User: My target is thioredoxin from Paenibacillus: MAIQHATDQNFNQLVQGNGVTVVNFWASWCGPCRMYAPILEAFANEAEGKVSVIKVNVDENPVTSAQYSIMSIPSTLIFQNSTLKYKETGILPARTLRTLVTGEAE

My starting antibody Fv is: VH: QVQLVQSGAEVKKPGASVKVSCKASGYTNDYSYMHWVRQAPGQGLEWMGRIFPGDGATKYAPRLQDRVTMTRDTSTSTVYMELSSLRSEDTAVYYCARLVTVYDPGDAVWGQGTTVTVSS VL: DVVMTQSPLSLPVTLGQPASISCKSSQSLLSRIRGNALNWFQQRPGQSPRRLIYKASDRASGVPDRFSGSGSGTDFTLKISRVEAEDVGVYYCMQSLQLPRTFGQGTRLEIK

The predicted pose of the binder on its target:
């Protein structure tokens, strides 16, 4: 579907390649993560086929979470052409996600 | 690798309209804005407006907003700029461009330009 | 609108010598999320513009390292360490912080 769920085993493969990948670190016990999920889903549907959206459960994927020093959730990372370009904690509004991916304010 | 290919040169009389096309080919990311910029002979660059091909949302330069319309056809990866009520001052090369990408310098590309000449 | 002011407007340079172009904005271009929203473009005679620098100091792909950008906020500089014949053309700064996008007047670089 529009959002993929990564594991410690496939994360590096999923962020490799050309283009933009948005990564969300989350957990089931995280209230703010539940508020962020619909924002991410709407973004992923709007950008389907154009921007990859990946979710990483921090309880199930401690290696990836440690690799990127995830200290609080939800966190959003943006990769472009396999390089980490952006990292931020908290819920990002839909307009902020578009601005980060396009490089232009609405 | 993205290329932007524009429609051919146009000669118009004052009062007419022109519609210029810009087709993205090669690897393309429709999740970015397409801009239109023009350059009169011997002059600098003037931003005309932009369109987001994903939803068709537009913003136009205030000087031109009464005369410019930008549209897109997602099935062909093509955007269009139409300028109406042409004047001799509209004689220029019209470019489509992806002007800004914070994260990928490879996505900043300009079309080859379309010369529009407005003369009586 | 953000006014972009370039200087000089005409820049004759001896081949092999350095060149420097100033761009000043009427307001700060620094953004927490996007950095300095300042771009430099080169337009060779008869060609479309191409981007040299984004985020004030980052070189675009394929741009020779003799081109460098610096500055922050309202004051920006493009430098060419050693001018080559292929560098002849007009150089524009552009702010990408807000709409409308606005360009400097252009700096025409010529070989003496």
């Amino acid at each position: 579907m529009a959002i993929q769920h990564a594991t410690d085993q496939n994360f590096n493969q999923l962020v490799q390649g050309n283009g933009v990948t948005v990564v969300n670190f989350w957990a089931s016990w995280c209230g703010p993560c539940r508020m962020y999920a619909p924002i991410l889903e709407a973004f992923a549907n709007e950008a389907e086929g154009k921007v990859s959206v990946i979710k990483v459960n921090v309880d199930e994927n401690p290696v990836t979470s440690a690799q990127y020093s995830i200290m609080s959730i939800p966190s959003t990372l943006i990769f472009q052409n396999s390089t980490l370009k952006y990292k931020e904690t908290g819920i990002l509004p839909a307009r902020t996600l578009r601005t980060l991916v396009t490089g232009e304010a609405e | 690798q993205v290329q932007l290919v524009q429609s051919g040169a146009e000669v118009k009389k004052p009062g007419a309209s022109v519609k210029v096309s810009c087709k993205a080919s090669g690897y393309t990311n429709d999740y970015s804005y397409m801009h239109w910029v023009r350059q009169a002979p011997g002059q600098g660059l003037e931003w005309m407006g932009r369109i987001f091909p994903g939803d068709g949302a537009t913003k136009y330069a205030p000087r031109l907003q009464d005369r410019v319309t930008m549209t897109r056809d997602t099935s062909t990866s093509t955007v269009y700029m139409e300028l109406s009520s042409l004047r001799s001052e509209d004689t220029a090369v019209y470019y489509c461009a992806r002007l800004v990408t914070v994260y990928d310098p490879g996505d900043a590309v300009w079309g080859q330009g379309t010369t529009v000449t407005v003369s009586s | 609108d953000v006014v972009m002011t370039q200087s000089p407007l005409s820049l004759p340079v001896t081949l092999g010598q350095p060149a420097s172009i100033s761009c000043k904005s009427s307001q700060s271009l620094l953004s927490r999320i996007r950095g300095n929203a300042l771009n430099w473009f080169q337009q060779r005679p008869g060609q479309s513009p191409r981007r040299l620098i984004y985020k004030a100091s980052d070189r675009a792909s394929g741009v020779p390292d003799r081109f460098s950008g610096s500055g922050s906020g309202t004051d920006f500089t493009l430098k060419i360490s050693r001018v080559e014949a292929e560098d002849v053309g007009v150089y524009y700064c552009m702010q990408s912080l807000q709409l409308p996008r606005t360009f400097g007047q252009g700096t025409r670089l010529e070989i003496k």

Where does it sit?

Advisor: It is modelled against the target's last helix and C-terminal tail, R98 to A105, and a neighboring patch from F43 to V51. All structures and outcomes here are computed, with no experimental check. HC and LC mark the antibody's heavy and light chain residues; unprefixed residues are the target's. Numbering is sequential along each chain.

User: HC K59 has no steady contact, and LC R101 forms a salt bridge with E104. I need a binder at least as good as the start. Does HC K59→R/LC R101→Y clear that bar?

Advisor: Yes, it is predicted to surpass it by far. HC R59 hydrogen-bonds to the E106 backbone. LC Y101 hydrogen-bonds to E104 and the A105 backbone, and rests against A105. Either swap could secure the tail, and both carry forward.

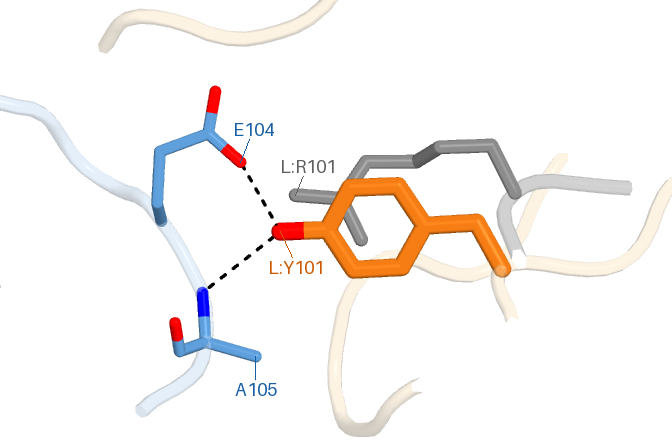
LC R101→Y near E104 and A105, with the old side chain gray, the new one orange and target residues blue. Dashes in these pictures mark polar contacts in a single prediction; some don't hold up in repeat predictions, and the text doesn't count them.

User: HC D55, in CDR-H2, pairs with R98. Does HC D55→V give better affinity than the best design so far?

Advisor: No, predicted affinity is about equal, so aspartate stays. Valine makes no steady contact, and three aromatic residues lose touch with R98. The salt bridge seems dispensable.

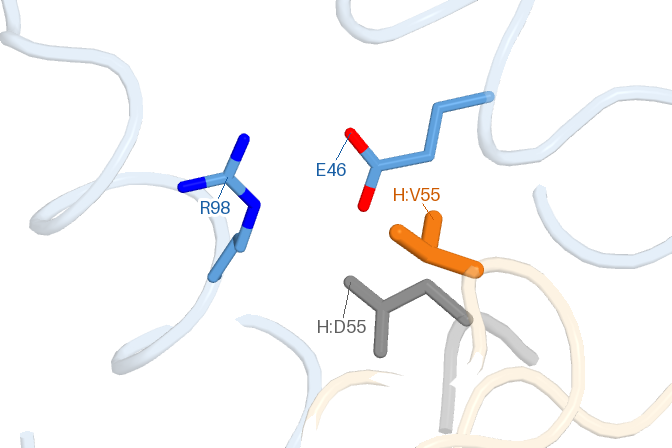
HC D55→V near target E46 and R98.

User: In CDR-H1, HC Y31 lies against F43, E46, A47 and the last helix, while HC Y33 touches R98, T102 and E104. Would HC Y31→E/HC Y33→D outcompete the best design so far?

Advisor: No, it is predicted to lose badly, with no reliable placement on the target. Trading two rings for acids probably removes packing and invites repulsion from E46 and E104.

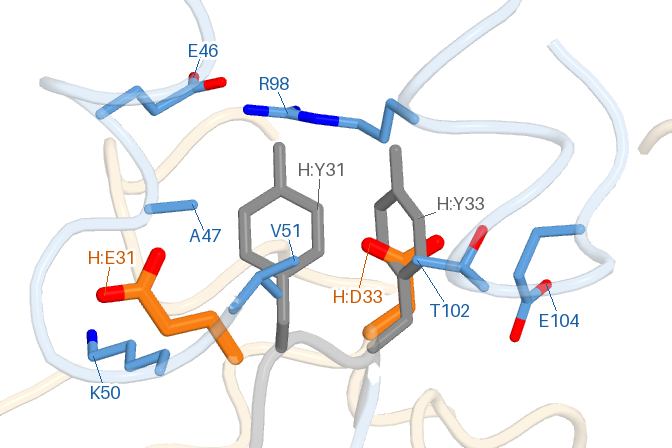
HC Y31→E/HC Y33→D laid onto the earlier pose, near target E46, R98, T102 and E104.

User: LC R32 forms a salt bridge with E88, and LC Q98 grazes A105. Would LC R32→Y/LC Q98→W help or hurt?

Advisor: Hurt, according to the prediction. Tyrosine finds no steady partner, and tryptophan still only brushes A105. The lost charge pair or the added bulk could be responsible.

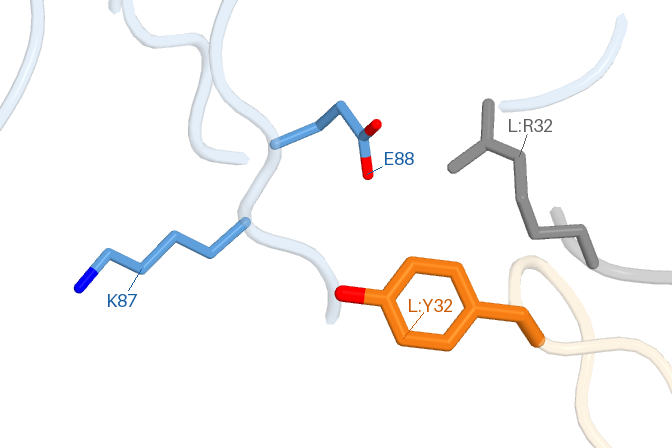
LC R32→Y near target K87 and E88.

User: HC R59 bonds to the E106 backbone, and LC S96 skims A105. Does HC R59→K/LC S96→T at least match the best design so far?

Advisor: Yes, it is predicted to surpass it, and both swaps carry forward. The restored lysine has no steady contact and threonine hardly reaches A105, so the contacts don't explain the gain. HC R59 looks unnecessary, hinting that LC Y101 matters more in the first pair.

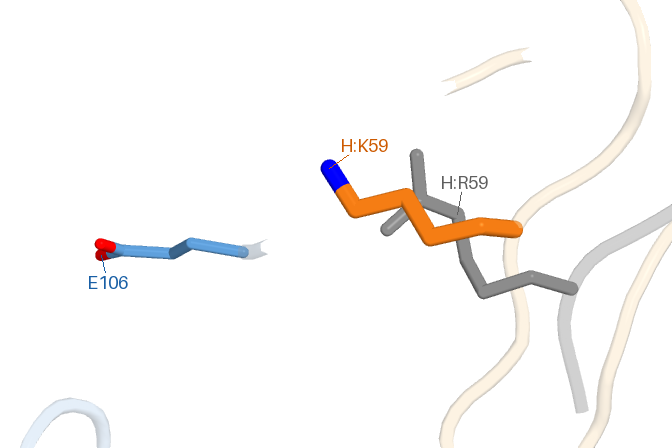
HC R59→K near target E106.

User: HC D55 pairs with R98 but also lies near the acidic E46. Does HC D55→E improve affinity?

Advisor: No, predicted affinity is poorer. Glutamate keeps both the attraction and the repulsion, and HC F52 loses contact with R98. Valine loses that contact at no cost, so the longer acid may simply fit awkwardly.

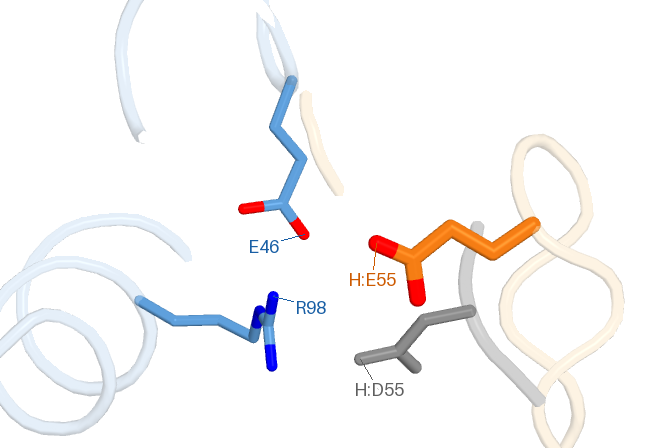
HC D55→E near target E46 and R98.

User: HC V100, in CDR-H3, rests against E104. Would HC V100→R outcompete the best design so far?

Advisor: Yes, the prediction suggests it would, and the swap carries forward. Arginine lies along G103 and E104 and hydrogen-bonds to the T102 and G103 backbones, although HC R50 loses its salt bridge with E104. The long side chain probably reaches carbonyls exposed where the helix ends.

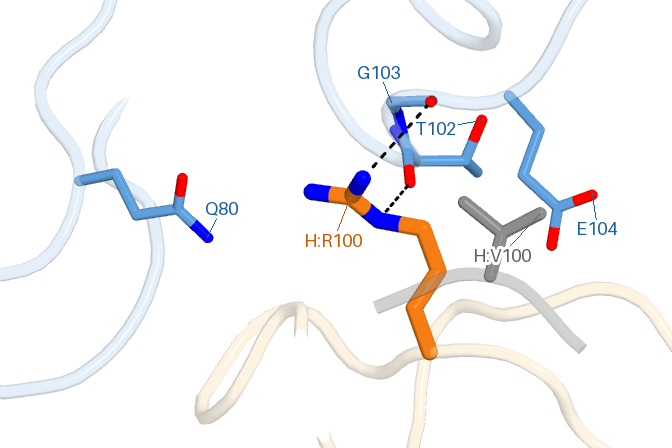
HC V100→R near target Q80, T102, G103 and E104, with the old binder laid onto the new pose.

User: HC R50, in CDR-H2, hydrogen-bonds to the A105 backbone. Would HC R50→K help or hurt?

Advisor: Neither, really, in the prediction, so arginine stays. Lysine makes the same bond, suggesting that either flexible, positive donor serves.

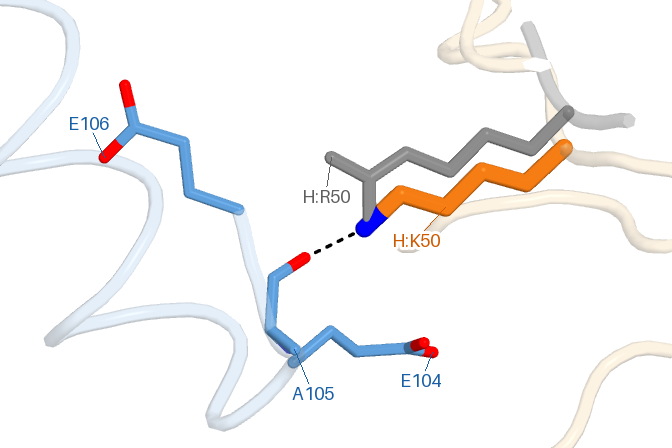
HC R50→K near target E104, A105 and E106.

User: HC D55 pairs with R98. HC Y103 touches N18 and G19, and its backbone bonds to N81. Is HC D55→Y/HC Y103→W at least as good as the best design so far?

Advisor: No, it is predicted to fall short. Tyrosine touches E46 and bonds to its backbone, while tryptophan meets Q80 and Y86 and bonds to the L100 backbone. However, HC R100 loses its bond to T102, and HC Y33 and HC F52 leave R98. The larger rings may displace useful contacts.

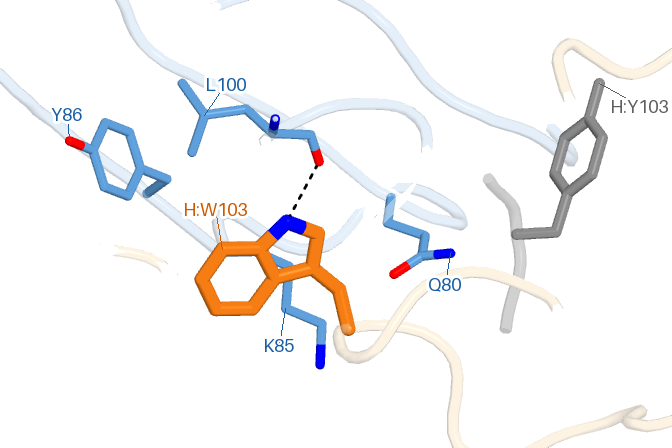
HC Y103→W near target Q80, K85, Y86 and L100, with the old binder laid onto the new pose.

User: HC Y31 nestles between two helices and hydrogen-bonds to E46, while HC D55 pairs with R98. Does HC Y31→F/HC D55→E give better affinity?

Advisor: No, predicted affinity is far poorer. Phenylalanine keeps most of the packing but loses the E46 bond and the R98 contact; glutamate keeps its salt bridge. HC D55→E alone costs less in an earlier design, so the missing hydroxyl probably adds to the damage.

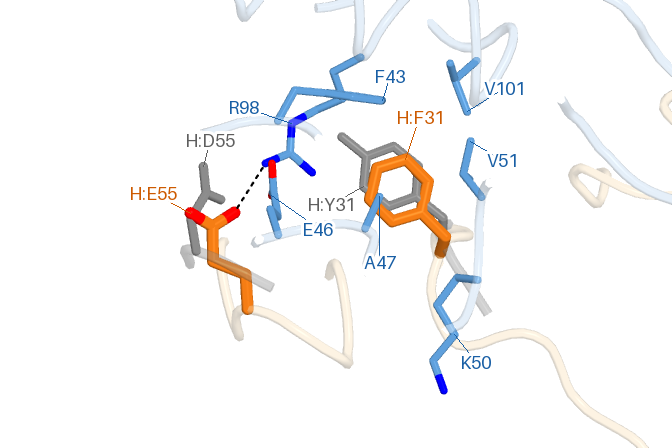
HC Y31→F/HC D55→E near target F43, E46, A47 and R98.

User: HC R50 bonds to the backbone of A105, and HC R100 to those of T102 and G103. Would HC R50→F/HC R100→L outcompete the best design so far?

Advisor: No, it is expected to lose by a wide margin. Both new residues touch E104, but neither side chain can donate a hydrogen bond. Nonpolar contact seems a poor substitute along this acidic tail.

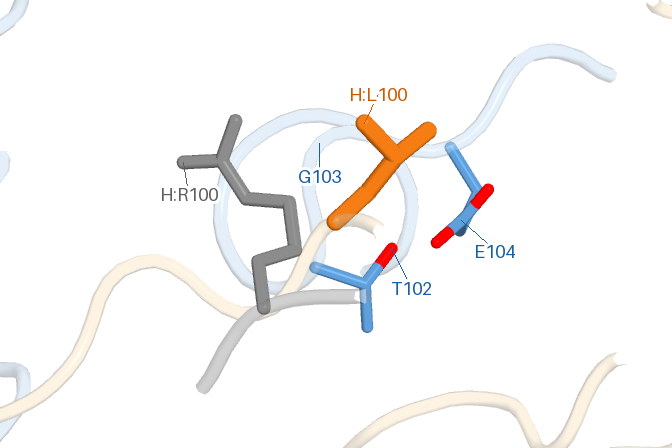
HC R100→L near target T102, G103 and E104, with the old binder laid onto the new pose.

User: HC D30 brushes target K50, and HC F52 leans on R98. Would HC D30→R/HC F52→R help or hurt?

Advisor: Hurt severely, by prediction, and no dependable pose emerges. Both arginines would face positive target residues, so repulsion is a plausible cause.

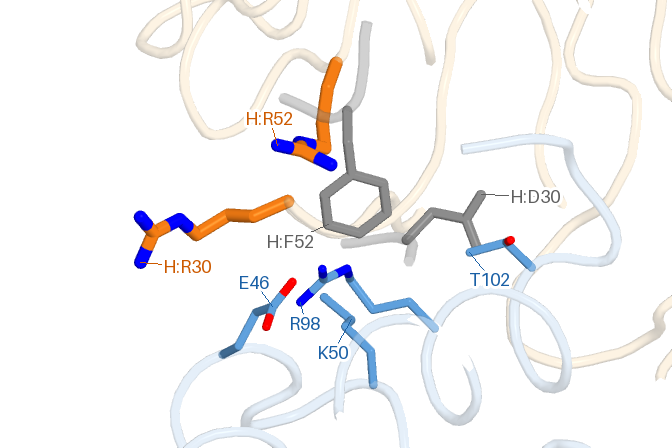
HC D30→R/HC F52→R near target E46, K50, R98 and T102.

User: HC Y31 bonds to E46, and HC L99 scarcely reaches E104. Does HC Y31→F/HC L99→M clear the bar set by the best design so far?

Advisor: No, it falls short in the prediction. Methionine stays marginal, and phenylalanine again loses the E46 bond and R98 contact. That points to the hydroxyl, though neither phenylalanine design isolates it.

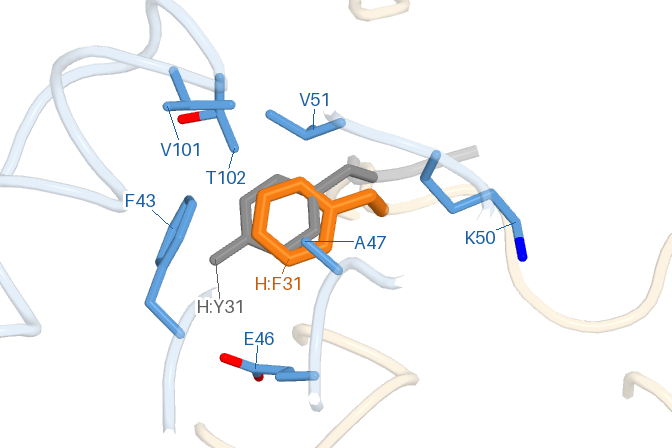
HC Y31→F near target F43, E46, V51 and V101.

User: Does HC R50→W, replacing a donor to the A105 backbone, give better affinity?

Advisor: No, computed affinity is much poorer. The antibody adopts a different pose, with tryptophan against target S28. The bulky ring probably cannot fit where arginine and lysine do.

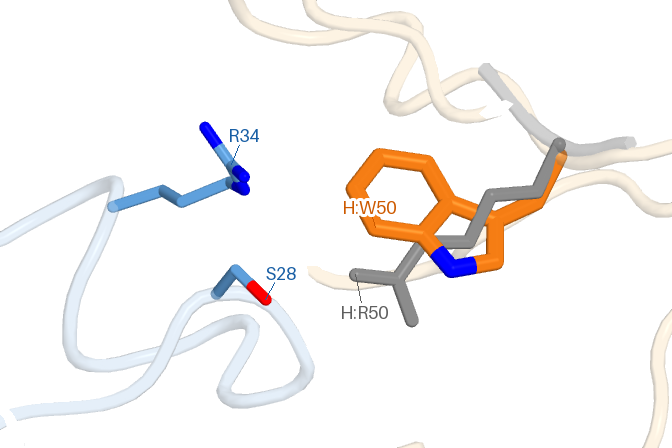
HC R50→W near target S28 and R34, with the old binder laid onto the new pose.

User: HC Y33 touches R98, T102 and E104, and LC Q98 grazes A105. Would HC Y33→H/LC Q98→F outcompete the best design so far?

Advisor: No, it is predicted to lose heavily. Histidine bonds to E104 but misses R98, phenylalanine has no steady contact, and LC Y101 loses its E104 bond. The pair may unsettle the network around that glutamate.

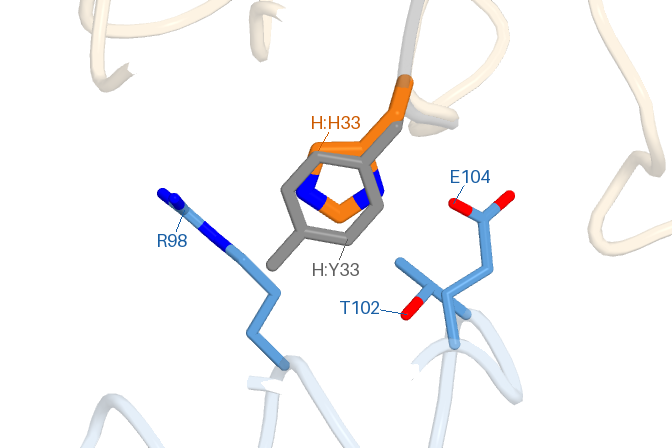
HC Y33→H near target R98, T102 and E104.

User: HC H35 hydrogen-bonds to E104, and LC Q98 skims A105. Would HC H35→K/LC Q98→I help or hurt?

Advisor: Hurt greatly, the prediction says. Lysine and HC R50 both gain salt bridges with E104, but HC R100 no longer rests on it, and isoleucine remains peripheral. Crowded positive charges may outweigh the new pairs, though isoleucine could contribute.

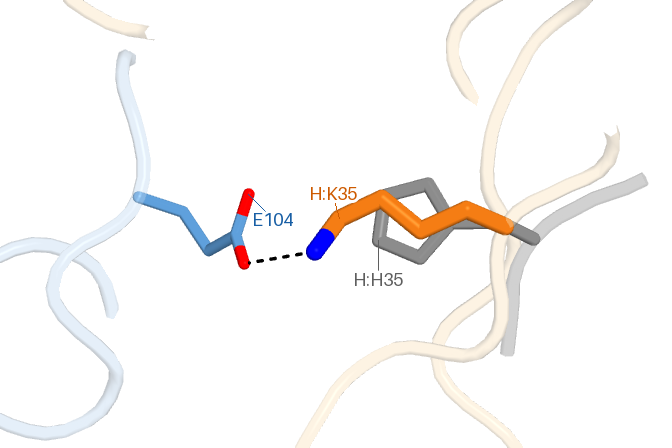
HC H35→K near target E104.

User: Which design is best overall?

Advisor: The one carrying HC V100→R/LC S96→T/LC R101→Y, predicted to bind far better than the start: VH: QVQLVQSGAEVKKPGASVKVSCKASGYTNDYSYMHWVRQAPGQGLEWMGRIFPGDGATKYAPRLQDRVTMTRDTSTSTVYMELSSLRSEDTAVYYCARLRTVYDPGDAVWGQGTTVTVSS VL: DVVMTQSPLSLPVTLGQPASISCKSSQSLLSRIRGNALNWFQQRPGQSPRRLIYKASDRASGVPDRFSGSGSGTDFTLKISRVEAEDVGVYYCMQTLQLPYTFGQGTRLEIK

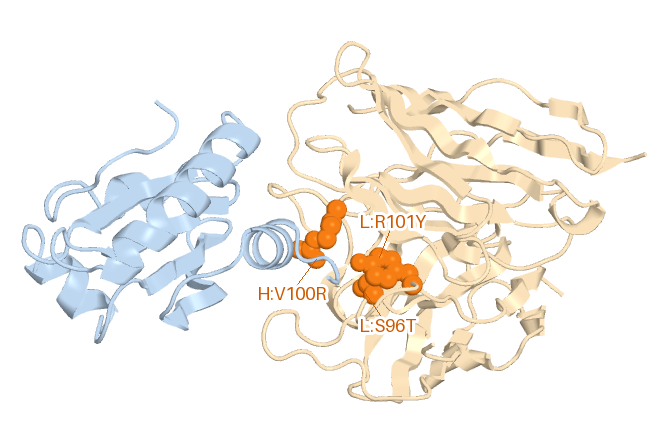
The final complex, with the target pale blue, the binder pale orange and side chains that differ from the start as orange spheres.

User: What does this target want from a binder?

Advisor: The predictions favor hydrogen-bond donors around the tail: HC R100 for the T102 and G103 backbones, HC H35 and LC Y101 for E104, and arginine or lysine at HC 50 for the A105 backbone. Against the helices they favor aromatic rings: HC Y31 with its hydroxyl on E46, and HC Y33 and HC F52 on R98. At the edges, the preferred design keeps LC R32 paired with E88 and HC Y103 beside N18 and G19, while HC 55 accepts aspartate or valine.

They disfavor glutamate at HC 55 and a bulky ring at HC 50. Less certainly, because these swaps come in pairs, they also disfavor acids replacing the CDR-H1 tyrosines, arginines facing target K50 and R98, and lysine at HC 35. An extra salt bridge does not guarantee better predicted binding.